Student: The target is a putative secreted protein from Streptosporangiaceae.

Target sequence: MPRLVPAAASLTLALALASGCANGGAVSHYGKVVQGERDTTVNVRVTPGDRFSLAVPDTTAAGEDWTLITPPDPKVSSYISEEHVEEPSGTPGSTYFVLNAKKPGTTDVVVSPCPSCPPATFHITVSDQQS

Starting binder: QHRRRVPVTIYINLDGEIYIVDLNVYFDEDDPDLNEITVEVVADDGAIVEYYIDGDYLYIVVTVGGRTIEFEIEKRLLRHLRTYRFFWDPDNYQ

Every structure and binding effect discussed here is computed, not measured. What does R to Y at position 82 of the binder do?

Tutor: The design is predicted to bind much more weakly. In the parent sequence, R82 sits on a strand, forms a salt bridge with target D65, packs against target H84 and E86, and hydrogen-bonds to H84, including backbone to backbone. Tyrosine gives no reliable pose, perhaps because a rigid, neutral ring replaces a flexible, charged chain.

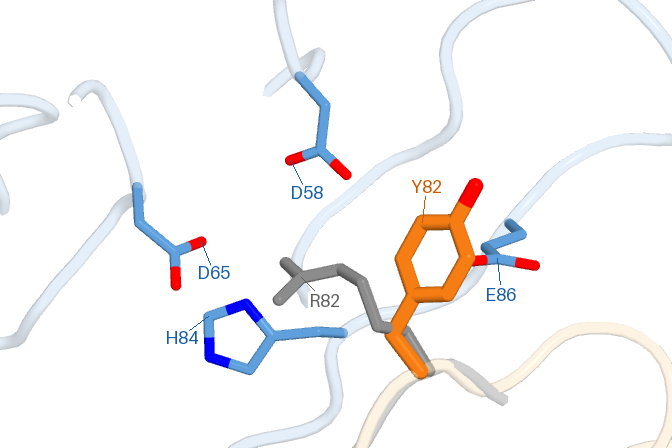
R to Y at position 82, overlaid on the parent's pose near target D65, H84 and E86, with the old side chain gray, the new orange and target residues blue. Throughout, dashed lines are the polar contacts of just the one model drawn; the discussion ignores those that don't recur across predictions.

Student: And R to K at position 82?

Tutor: Predicted affinity is about the same. The pose shifts and the D65 salt bridge goes, but lysine keeps the backbone pairing with target H84 and the packing on H84 and E86. A long, positive side chain may matter more than that particular bridge. The parent keeps R82.

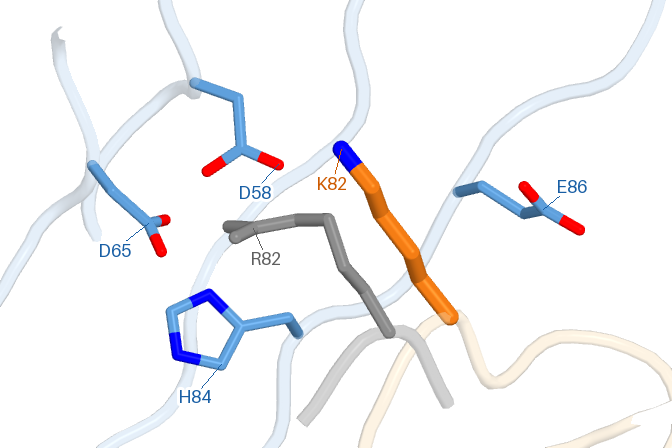
R to K at position 82, with target D65, H84 and E86.

Student: What about F to S at position 87?

Tutor: Predicted affinity decreases. F87, on the same binder strand, rests against target Y79, I80 and S81 and pairs its backbone with I80. Serine leaves the docking uncertain, probably because it is too small and polar to cover that patch.

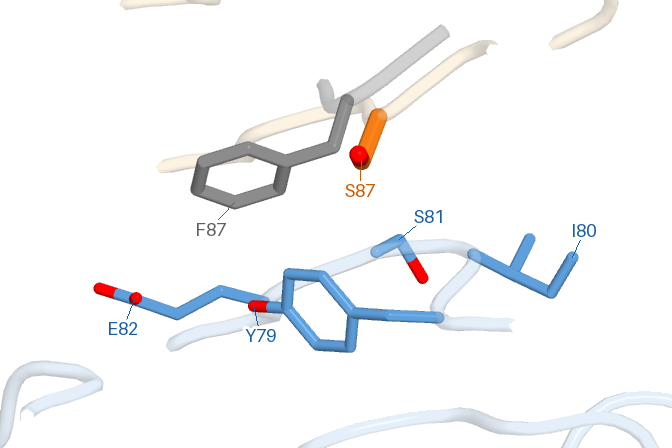
F to S at position 87, with target Y79, I80 and S81.

Student: Suppose we combine R to P at position 85 with N to I at position 92?

Tutor: This design is predicted to bind far more weakly, with no dependable pose. Binder R85 makes a backbone hydrogen bond and a salt bridge with target E82, while N92, in a loop, contacts target S78, Y79, I80 and N100. Proline lacks the backbone NH used in strand pairing, and isoleucine has no polar group, so either could contribute.

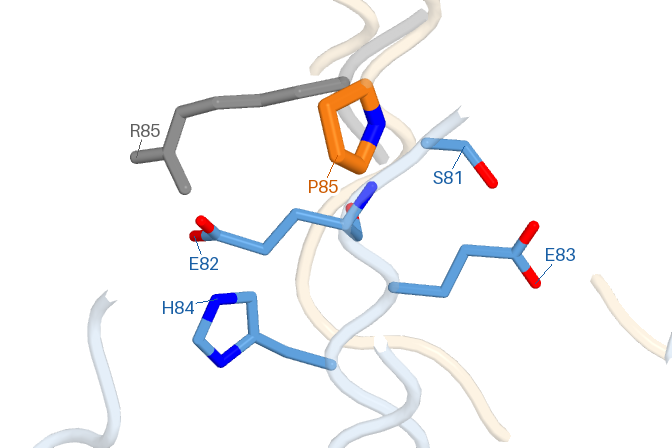
R to P at position 85, overlaid on the parent's pose near target E82 and H84.

Student: How about E to N at position 72 with L to R at position 81?

Tutor: Predicted binding is weaker. Binder E72 has no lasting target contact, and L81 only grazes target E83, H84 and V85. The design has no trustworthy pose, and those sparse contacts don't show which mutation is responsible.

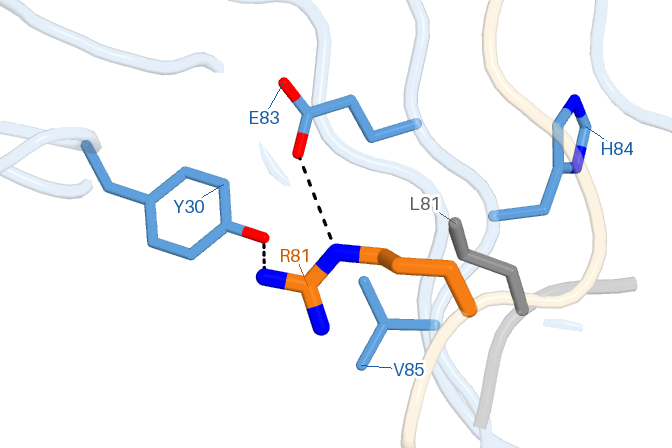
L to R at position 81, with target E83, H84 and V85.

Student: What happens with R to N at position 82?

Tutor: Predicted affinity drops sharply, and the binder finds no convincing placement. Asparagine is short and neutral, so it plausibly lacks the reach and charge that arginine and lysine bring near target D65 and E86.

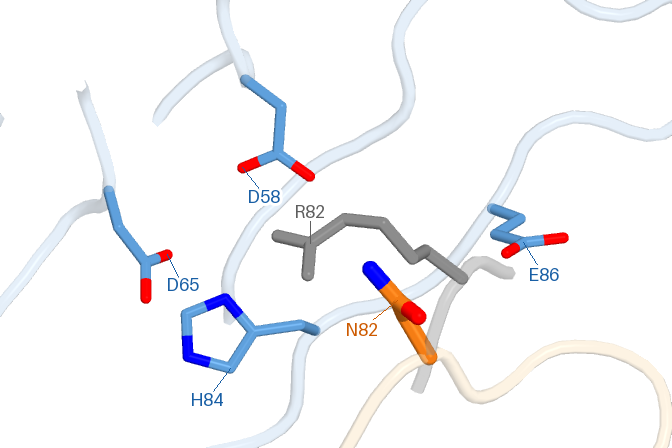
R to N at position 82, with target D65, H84 and E86.

Student: And P to E at position 90?

Tutor: The design is predicted to bind more tightly, and becomes the parent sequence. Neither residue at this binder loop position makes steady contact with the target, so contacts don't explain the gain. The pose shifts, and removing proline might let the loop settle differently.

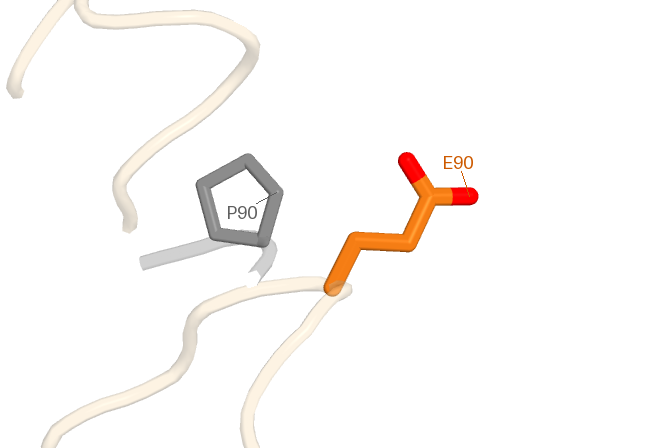
P to E at position 90, with no target residue near enough to draw.

Student: What does N to V at position 92 do?

Tutor: It lowers predicted affinity. Valine still packs on target S78 and adds contact with K102, but the hydrogen bond to the target's Y79 backbone disappears. As the pose moves, binder D91 also loses its backbone hydrogen bond to K102. Asparagine's polar amide may help position this loop.

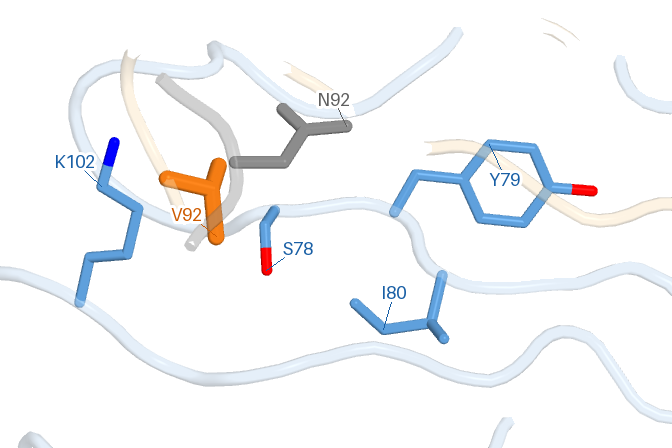
N to V at position 92, with target S78, Y79 and K102.

Student: How does R to N at position 4 fare?

Tutor: It is predicted to bind more weakly. R4, on the binder's first strand, forms a salt bridge with target E86, whereas asparagine makes no stable contact in the shifted pose. Losing that charge pair is the likely cost.

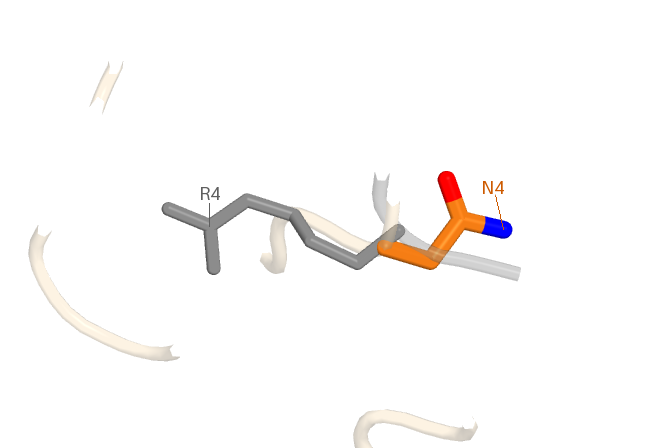
R to N at position 4, with the parent overlaid on the new pose and no target residue near enough to draw.

Student: What about R to S at position 82 with D to Y at position 91?

Tutor: Predicted affinity decreases. Serine keeps the backbone pairing with target H84 and packs on E86, but loses the D65 salt bridge and the packing on H84. Binder Y91 merely brushes target K102, where D91 made a backbone hydrogen bond. Both sites lose contacts, so neither can be singled out.

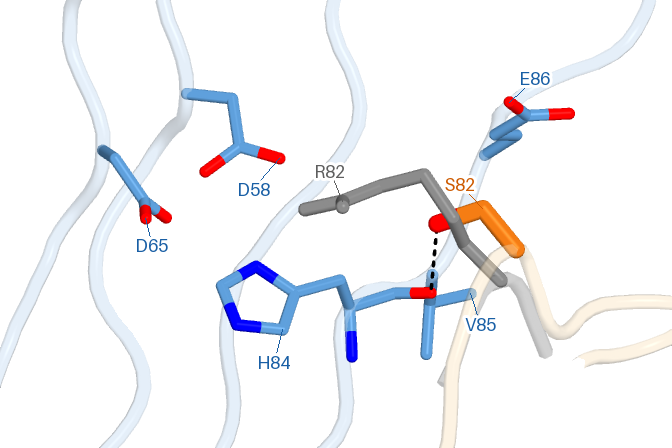
R to S at position 82, with target D65, H84 and E86.

Student: And F to L at position 86?

Tutor: Predicted affinity increases, so this becomes the parent sequence. Both side chains only skim target I80 and S81. The pose shifts, and binder Y84 loses its packing on target S81 and its hydrogen bond to E83, while binder D91 loses its bond to target K102. The contacts don't account for the improvement.

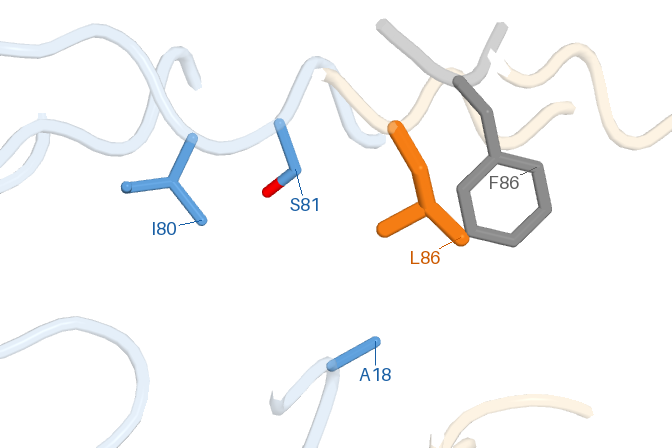
F to L at position 86, with target I80 and S81.

Student: What if we pair I to G at position 69 with R to H at position 82?

Tutor: The design is predicted to bind much more weakly and has no reliable pose. In this parent, R82 forms salt bridges with target D58 and D65, and histidine is shorter and mostly neutral. Binder I69 has no persistent target contact, but glycine could destabilize its strand, so the cause is unresolved.

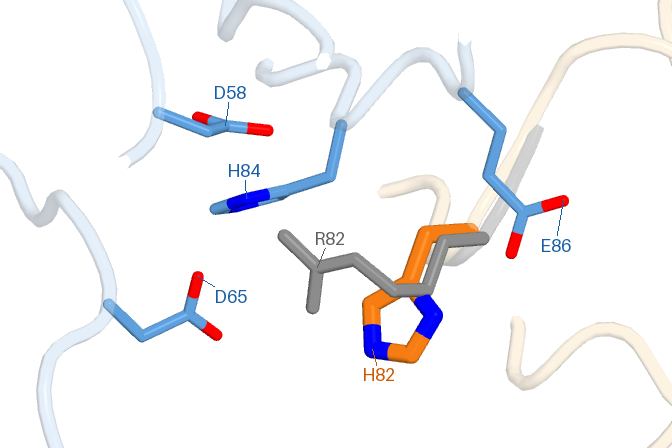
R to H at position 82, overlaid on the parent's pose near target D58, D65, H84 and E86.

Student: How about E to R at position 72 with Y to M at position 84?

Tutor: Tighter binding is predicted, and both mutations enter the parent sequence. Binder R72 lightly touches target L15 and L17, where glutamate grazed only L15, and M84 packs on target E83 as tyrosine did. In the shifted pose, binder D91 regains its bond to target K102, while binder R82 loses its bridge to target D58. Neither mutation can be credited alone.

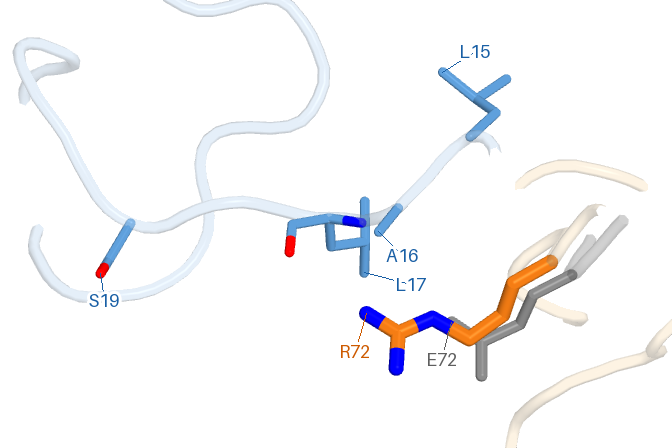
E to R at position 72, with target L15 and L17.

Student: What does T to S at position 83 do?

Tutor: Predicted affinity holds roughly steady, so the parent stays. Serine loses threonine's packing on target H84 but keeps the backbone hydrogen bond, which suggests that the main chain matters more here than the methyl group.

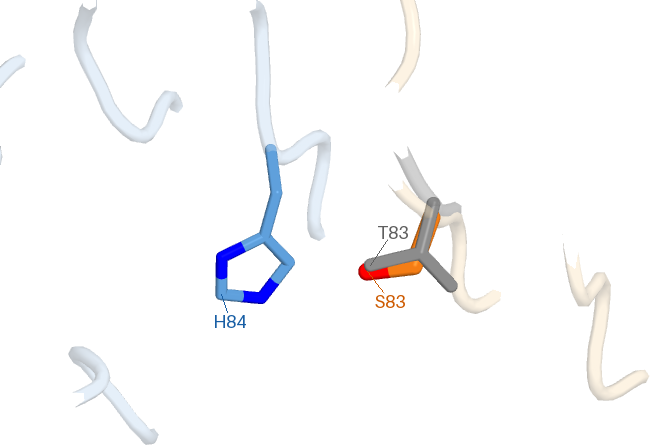
T to S at position 83, with target H84.

Student: And R to N at position 3?

Tutor: There is little change in predicted binding, and R3 stays. Unlike neighboring R4, it has no steady partner on the target, and neither does asparagine.

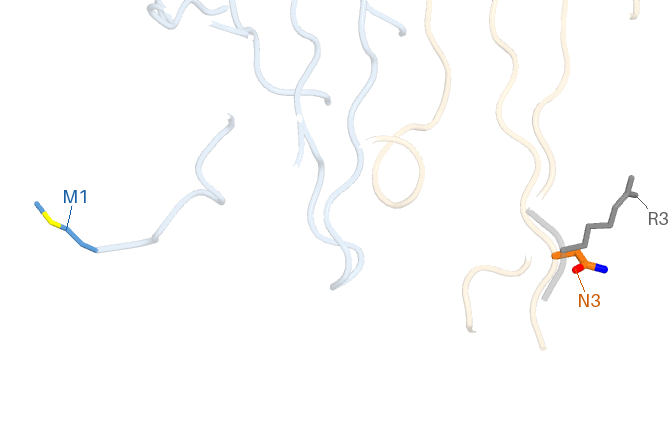
R to N at position 3, with target M1.

Student: What about E to N at position 40?

Tutor: The design is predicted to bind about as tightly, and is not carried forward. Binder E40 packs on target P2 and asparagine lets go, so that contact seems dispensable.

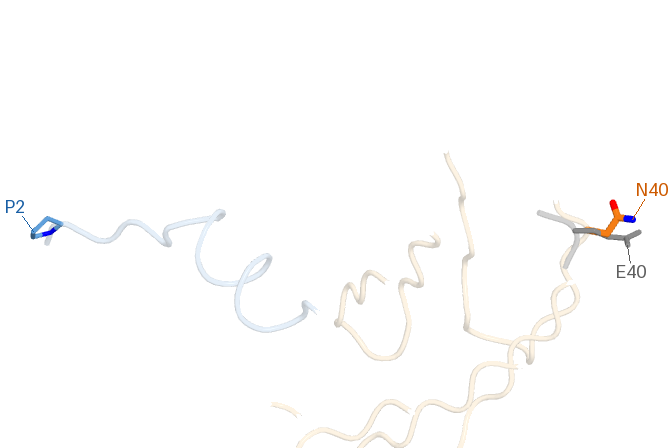
E to N at position 40, with target P2.

Student: And V to F at position 61?

Tutor: Predicted affinity is essentially unchanged, and the parent keeps V61. The pose shifts, but neither side chain on this binder strand consistently engages the target.

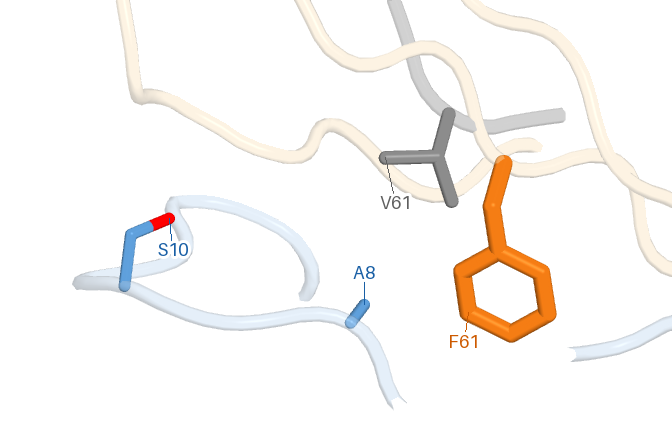
V to F at position 61, with target A8 and S10.

Student: Which design is best overall?

Tutor: The one combining P to E at position 90, F to L at position 86, E to R at position 72 and Y to M at position 84. It is predicted to bind far more tightly than the starting binder, with a confidently modelled interface.

Final sequence: QHRRRVPVTIYINLDGEIYIVDLNVYFDEDDPDLNEITVEVVADDGAIVEYYIDGDYLYIVVTVGGRTIEFRIEKRLLRHLRTMRLFWDEDNYQ

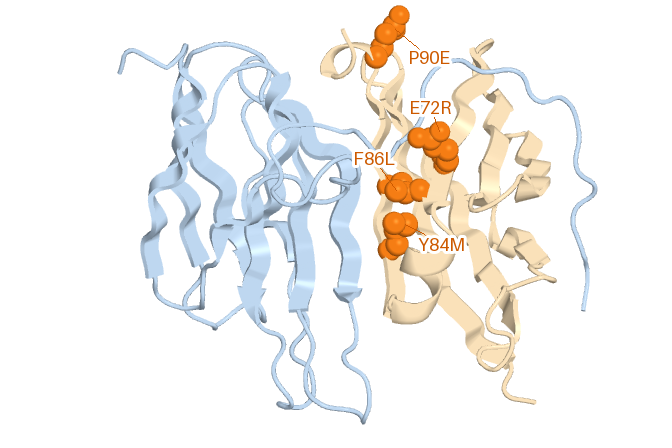
The final complex, with the target pale blue, the binder pale orange and side chains that differ from the start as orange spheres.

Student: So what does this target want from a binder?

Tutor: The predictions favor a binder strand paired with the target's strand, with binder R82 and T83 bonding to the backbone of target H84, R85 to E82, and F87 to I80. They favor a long, positive side chain at binder position 82, arginine at position 4 facing target E86, a large hydrophobic residue such as phenylalanine at 87, and asparagine over valine at 92. Binder E90, L86 and the R72 and M84 pair are also favored, though contacts don't explain why, while positions 3, 40, 61 and 83 tolerate the mutations tried.

The predictions argue against short or ring-shaped neutral residues at binder position 82, a small polar residue at 87, and losing the charge at 4. Proline in the pairing strand is probably best avoided too, though it appears only alongside another mutation.